The target was a lysozyme, an enzyme that cleaves bacterial cell walls, and the binder was a 70-residue, three-helix miniprotein.

Target sequence: MDITLFDVLKLEEGYREKVYRCSEGYPTIGIGTKIGPKDAPLSNYTFKVSQRVAKVMLDDEVVDIIGRLNGTPWYHSLDESRQLIIQSMCYQMGVDGVLKFRKMIDALSRGHWDEAASQALDSLWARQTPKRANRHAEVLRSGDLNAVYEGLLL

Starting binder: MLLDLSGLSDPEEAAALIAVLDELIADPDVTLADLEEFADRYRGYGEGNPEYMEKLDEYWEAYDAVKARQ

The two are predicted to dock like this:
Amino acid sequence: MDITLFDVLKLEEGYREKVYRCSEGYPTIGIGTKIGPKDAPLSNYTFKVSQRVAKVMLDDEVVDIIGRLNGTPWYHSLDESRQLIIQSMCYQMGVDGVLKFRKMIDALSRGHWDEAASQALDSLWARQTPKRANRHAEVLRSGDLNAVYEGLLL
Amino acid sequence: MLLDLSGLSDPEEAAALIAVLDELIADPDVTLADLEEFADRYRGYGEGNPEYMEKLDEYWEAYDAVKARQ
Repeated sequence: MDITLFDVLKLEEGYREKVYRCSEGYPTIGIGTKIGPKDAPLSNYTFKVSQRVAKVMLDDEVVDIIGRLNGTPWYHSLDESRQLIIQSMCYQMGVDGVLKFRKMIDALSRGHWDEAASQALDSLWARQTPKRANRHAEVLRSGDLNAVYEGLLL
Repeated sequence: MLLDLSGLSDPEEAAALIAVLDELIADPDVTLADLEEFADRYRGYGEGNPEYMEKLDEYWEAYDAVKARQ
């Protein structure tokens, strides 16, 4: 598999060197890294991060995500493409947020891929970020990360 | 940037949302409810698009200004 989680997250989150508020009002920098509480004044955050630093921040968050997922047998049973999507979802909404997708997780644990994709889309997440959620759900359904993302990456 | 933005964010839809934002900002009677309704549609759309992200900054400036008047 040639497409990495970094490729997917940079595509989905974008990159900004200076602090901004994400669509939910959190001060954010780099590749979707939230750095403060909702509505915190942006004037508190005067530093910049290069793409290299943003990648390190992303990588550190991903290490934590994987460490927390290592305690879940259903995650370990997944192929690499579906594991990548779970990691991406955890980056967006936190591990605890993804663990609340109980019907999706049950379907994944049984290899019921169409049901897993449907359950992922039956969510506030899919309403708030429908294009991202549909891309992710199709990988959960098909197991084919390249089919969904290869044409989006240059 | 090496990304193909046509697959990440629909440029025509992004431009339409930006035009709606510009109209909302120009309206002296705009309310927080108006801006929050825009945000629900806008949220999560175009986050990989640098132009759209810059307009998000303008949205938050308008939001803060309207909030301060209330």

The site spanned two stretches of the target. One ran from helical L11–E13 through R16 to a strand and loop at Y20–G25; the other comprised R127–K131 and R135. None of these binders was made or tested, so all structures and binding effects are predictions. Each trial mutated the working design, the best binder so far, and was compared with it.

## Trial 1: P11A/Y45R

Binder P11 had no lasting contact with the target, and Y45, in helix 2, only grazed target K131. The pair was predicted to be beneficial and was carried forward. R45 lay against target P130, while A11 stayed uninvolved. Binder D10 gained a salt bridge to target R135, and binder R43 and E47 gained hydrogen bonds to the target S23 backbone. These polar links may have outweighed some lost packing.

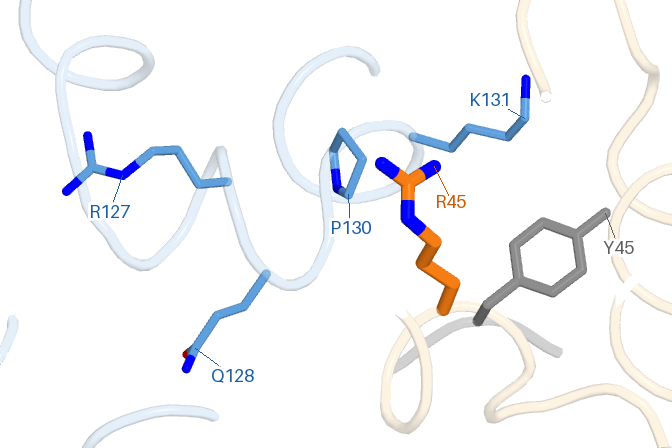
Y45R near target R127, Q128, P130 and K131, with the old side chain gray, the new one orange and target residues blue. Here and below, any dashes link polar atoms that lie close in one sampled model; only those that persist from model to model count as bonds in the text.

## Trial 2: S6D/E47I/Y52F

Binder S6 and Y52 did not engage the target, whereas loop residue E47 hydrogen-bonded to target S23 and sat near the like-charged target E13. The variant ranked lower and could not be placed reliably. Isoleucine removes the charge repulsion but has no hydrogen-bonding group, which may have been a poor trade.

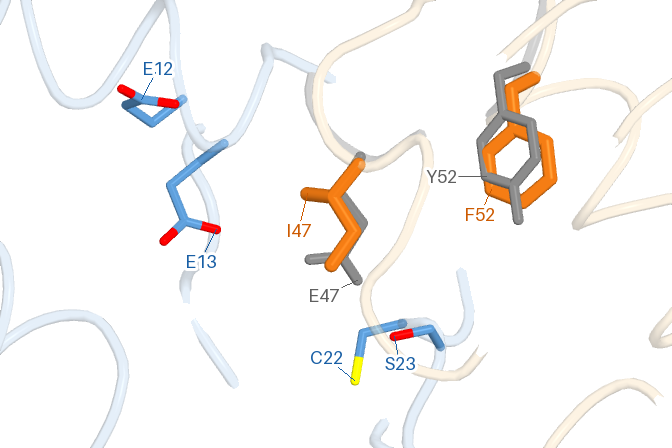
E47I and Y52F with target E12, E13, C22 and S23.

## Trial 3: L8V/D64E

The backbone of binder L8 hydrogen-bonded to target K131, and D64, in helix 3, formed a salt bridge with target R21. Predicted binding was weaker. V8 kept the backbone bond, but E64 lost the bridge, perhaps because the longer side chain misplaced its charge.

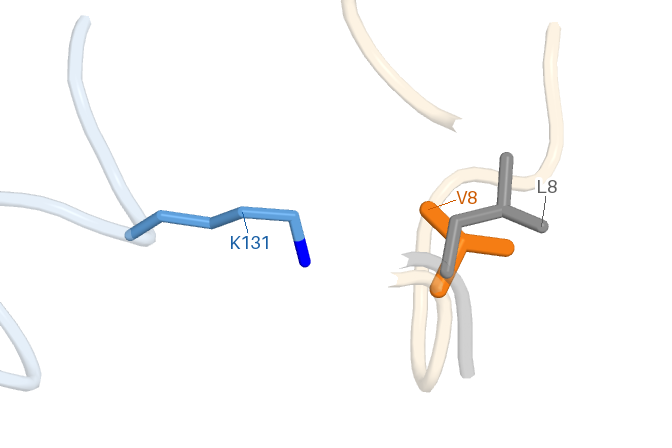
L8V beside target K131.

## Trial 4: D10E/R43M/D64K

Binder D10 and D64 paired with target R135 and R21, while R43 leaned on target S23 and bonded to its backbone. The combination was computed to be strongly unfavorable, with no dependable binding mode. Lysine at 64 would face a positive arginine, a plausible but unisolated cause.

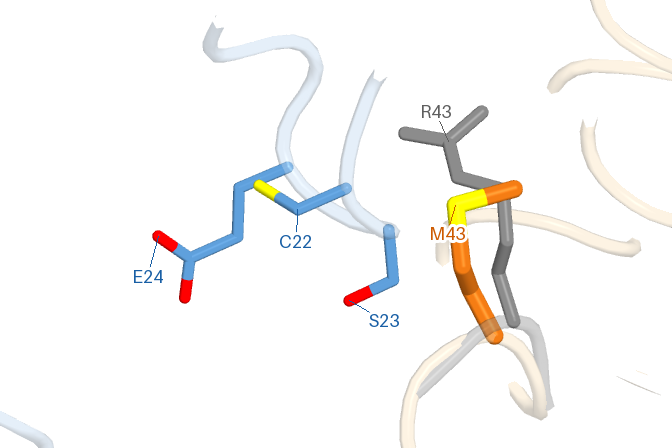
R43M laid onto the earlier design's pose, near target C22, S23 and E24.

## Trial 5: E13D/R45L/L56A

Binder E13 rested against target K131 and R45 against P130, while L56 brushed target R21–S23. This variant ranked far lower, and its position on the target was uncertain. All three side chains became shorter, so the binder may have lost reach at both stretches of the site.

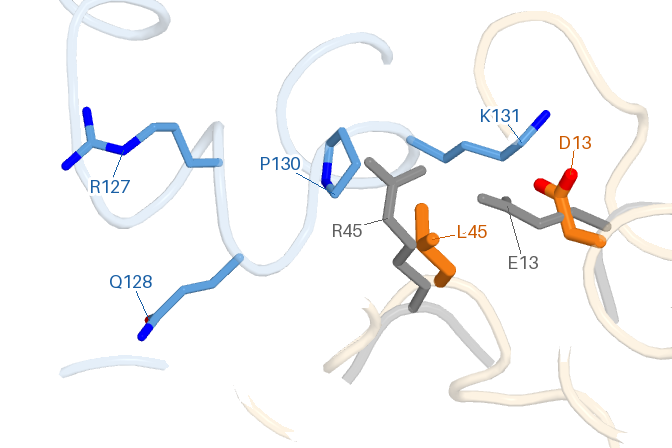
R45L and E13D with target R127, Q128, P130 and K131.

## Trial 6: G44L

Binder G44, in helix 2, made glancing contact with target S23, Q128 and T129. Leucine was predicted to be deleterious, and no reliable complex emerged. Glycine probably let the helix approach closely where the two stretches meet, leaving little room for a bulky side chain.

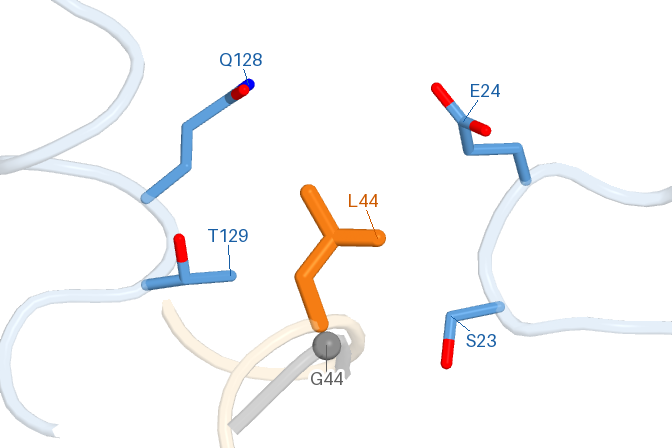
G44L among target S23, E24, Q128 and T129.

## Trial 7: W60M

Binder W60, in helix 3, lay against target R21 and G25 and hydrogen-bonded to the backbone of R21 and C22. With methionine, predicted binding was much weaker and the pose was unresolved. This lone mutation suggests that W60 was an anchor, since methionine offers neither tryptophan's broad ring nor its NH donor.

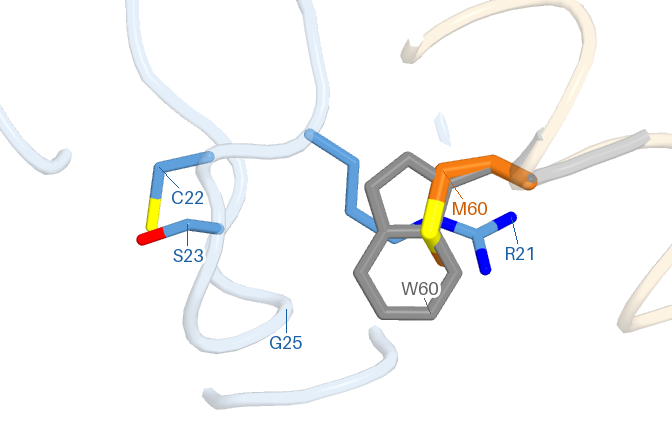
W60M laid onto the earlier design's pose, beside target R21, C22, S23 and G25.

## Trial 8: A39Q/R43L/E54D

Binder A39 was not in regular contact, R43 bonded to and leaned on target S23, and E54 skimmed target R16. The set was computed to be favorable and became the working design. D54 formed a salt bridge with R16, L43 still covered S23, and Q39 found no partner. Binder L56 and W60 added packing at target C22 and S23, and binder E47 no longer crowded target E13. The new bridge and snugger fit may have compensated for arginine's hydrogen bond.

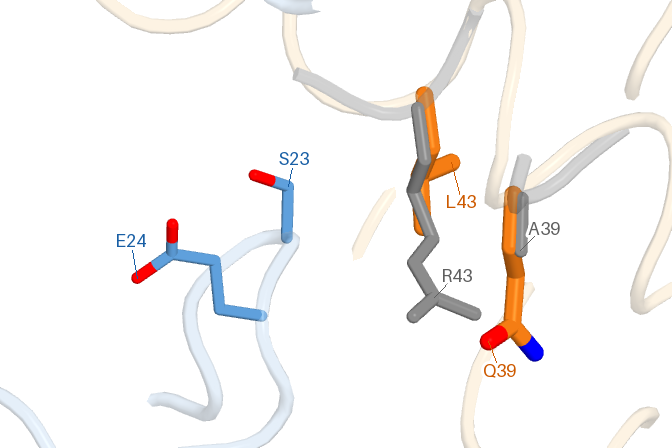
R43L and A39Q near target S23 and E24.

## Trial 9: L43V/G48Y/L56V

Binder L43 and L56 covered target S23 and C22, and loop residue G48 lightly contacted target L11–G14. The variant ranked far lower and had no trustworthy pose. The valines may have fallen short of their partners, or tyrosine may have overfilled the space at 48.

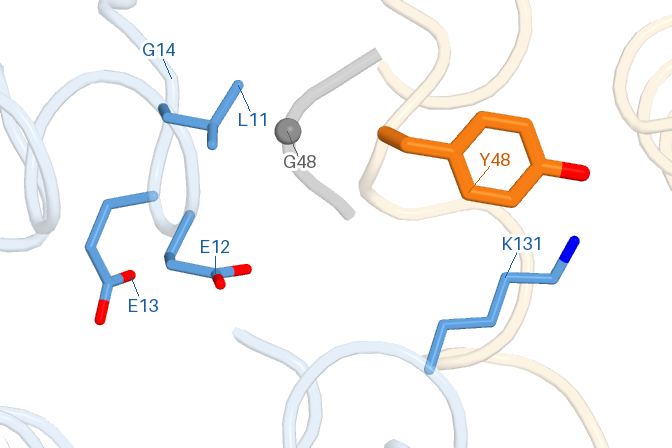
G48Y facing target L11–G14 and K131.

## Trial 10: R45K/E47D/D54Y

Binder R45 contacted target P130, E47 hydrogen-bonded to S23, and D54 paired with R16. These mutations were predicted to be strongly deleterious, leaving the binding mode undefined. Tyrosine cannot form the salt bridge, and the other two changes, though they kept their charges, altered reach and shape.

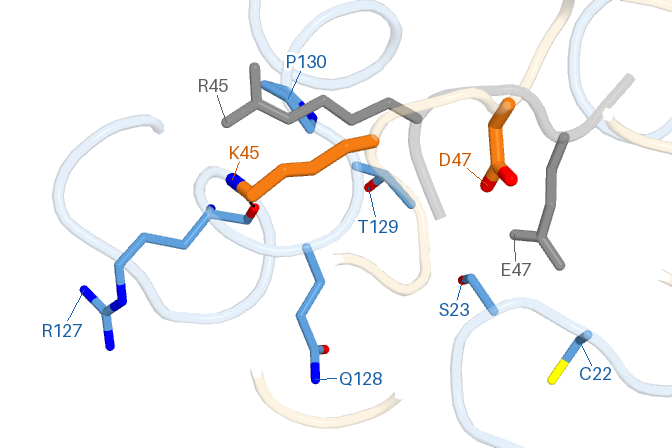
E47D and R45K with target C22, S23 and R127–P130.

## Trial 11: E47Q

Binder E47 nestled against target S23, bonding to its side chain and backbone. Predicted binding was much weaker with glutamine, and the binder could not be positioned with confidence. In this background, the S23 bonds may have depended on a carboxylate, which accepts hydrogen bonds at both oxygens.

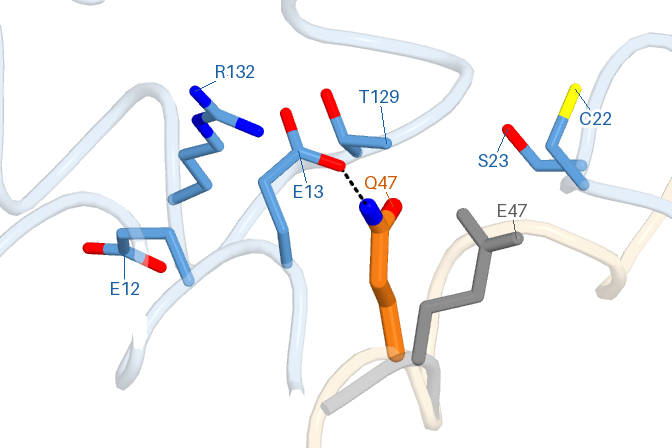
E47Q amid target E12, E13, C22, S23, T129 and R132.

## Trial 12: R41K/E47Q/Y63R

Binder R41 grazed target R127, E47 held S23, and Y63 had no consistent partner. The combination ranked higher and was adopted.

Q47 switched partners, lying against target E13 and hydrogen-bonding to its backbone and to Y20. Binder Q39 now bonded to the S23 backbone, the D40 backbone bonded to target Q128, and L56 reached target Y20. The bridge from binder D64 to target R21 was lost, so it was evidently dispensable here.

A neutral amide plausibly suits the neighborhood of acidic E13. Yet E47Q alone had been strongly unfavorable, so its effect depended on R41K, Y63R or both. Their contacts do not explain why, as K41 only skimmed target R127 and Q128, and R63 stayed uninvolved.

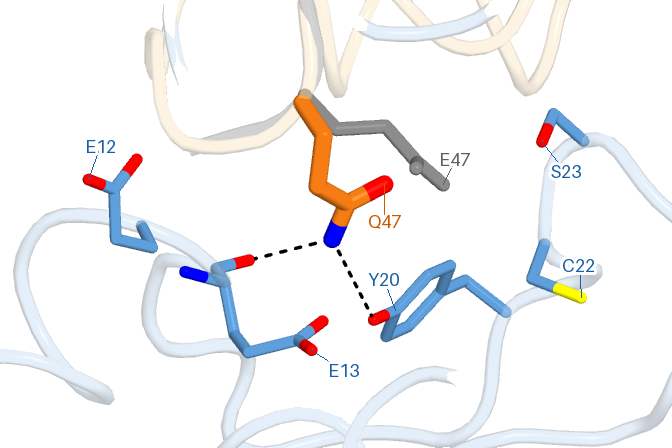
E47Q with target E12, E13, Y20, C22 and S23.

## Trial 13: Q47Y/G48N/D54E

Binder Q47 bonded to target E13 and Y20, G48 sat lightly by L11–G14, and D54 bridged to R16. The changes were computed to be highly unfavorable. Y47 settled against target Y20, C22 and S23, and N48 bonded to the L11 backbone. However, glutamine's hydrogen bonds vanished, E54 missed R16, and binder M53 and L56 lost some packing. The new contacts apparently could not replace the old.

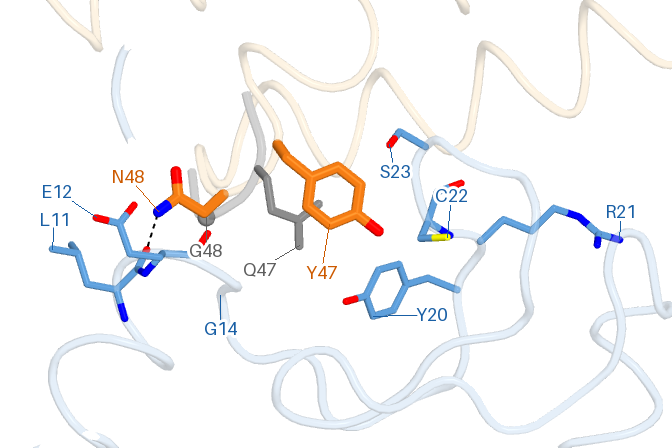
Q47Y and G48N near target L11, E12, G14 and Y20–S23.

## Trial 14: D10E/L43H

Binder D10 paired with target R135, and L43 covered S23. The variant ranked far lower. E10 kept the bridge and also touched target K131, while H43 still met S23. Elsewhere, binder D40, R45 and Q47 lost hydrogen bonds involving target Q128, R127 and E13, although Q47 gained one to R132. A small shift of helix 2 may have disturbed this network.

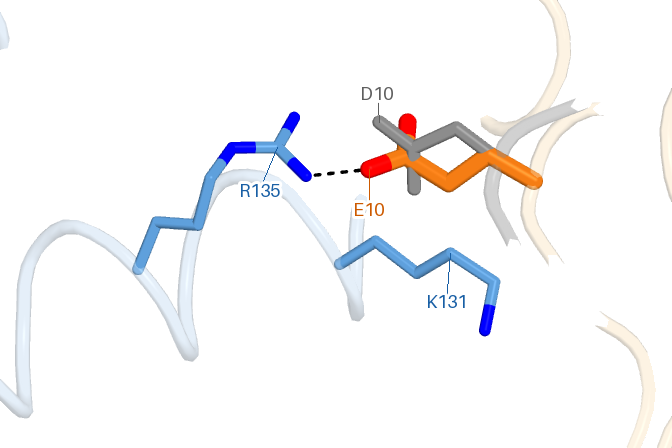
D10E beside target K131 and R135.

## Trial 15: L5M/E13R/M53F

Binder L5 brushed target K131 and E13 rested against it, while M53 lay across target R16 and Y20, its backbone bonded to R16. Predicted binding was far weaker, with no credible pose. Arginine could repel K131, and a rigid phenyl ring might not fit where flexible methionine did.

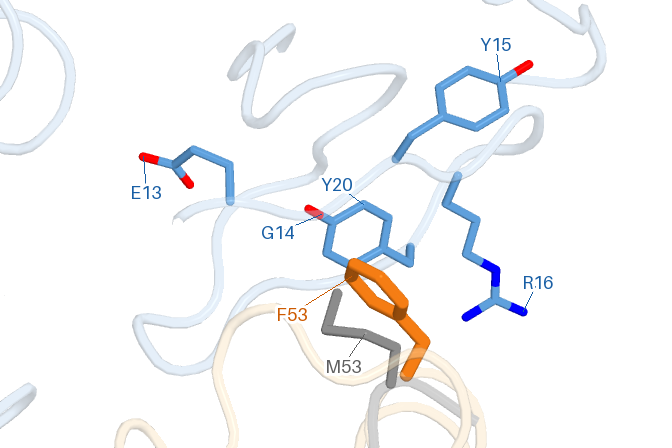
M53F with target E13–R16 and Y20.

## Trial 16: L56M

Binder L56, in helix 3, contacted target Y20 and C22. Methionine was predicted to be beneficial and was kept. M56 lay against C22 and S23 instead, suggesting that a longer, unbranched side chain followed this surface better.

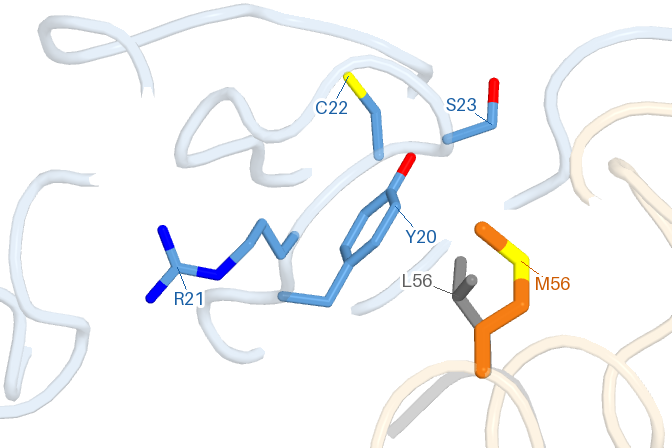
L56M beside target Y20, R21, C22 and S23.

## What the predictions favor

The best design came from trial 16 and combined the mutations of trials 1, 8, 12 and 16. It ranked far higher than the start, with a confidently predicted interface.

Final binder: MLLDLSGLSDAEEAAALIAVLDELIADPDVTLADLEEFQDKYLGRGQGNPEYMDKMDEYWEARDAVKARQ

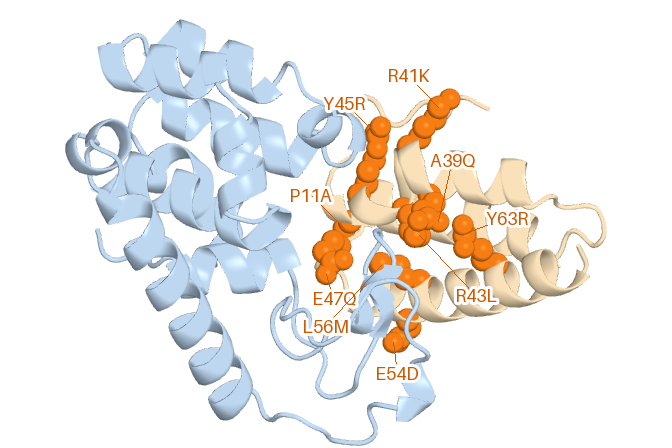
The final complex, with the target pale blue, the binder pale orange and side chains that differ from the start as orange spheres.

The predictions favor covering target Y20–G25 with nonpolar binder side chains: tryptophan at 60, which also bonds to the backbone, methionine at 53 and 56, and leucine at 43. Single mutations supported W60, M56 and the small G44.

Around this core, the modelled interface matched the target's basic residues with acids: binder D54 and D57 at R16, D10 at R135 and E13 at K131. At 54, aspartate formed a bridge that glutamate did not. Binder Q39, D40, R45 and Q47 supplied hydrogen bonds to target S23, Q128, R127, E13 and Y20, with Q47 favored only alongside the K41/R63 pair.

The predictions argue against bulk at binder 44 and against replacing W60 with methionine. More tentatively, because these mutations came in groups, they disfavor enlarging G48, shortening the side chain at 56, and placing positive charges opposite target K131 or R21.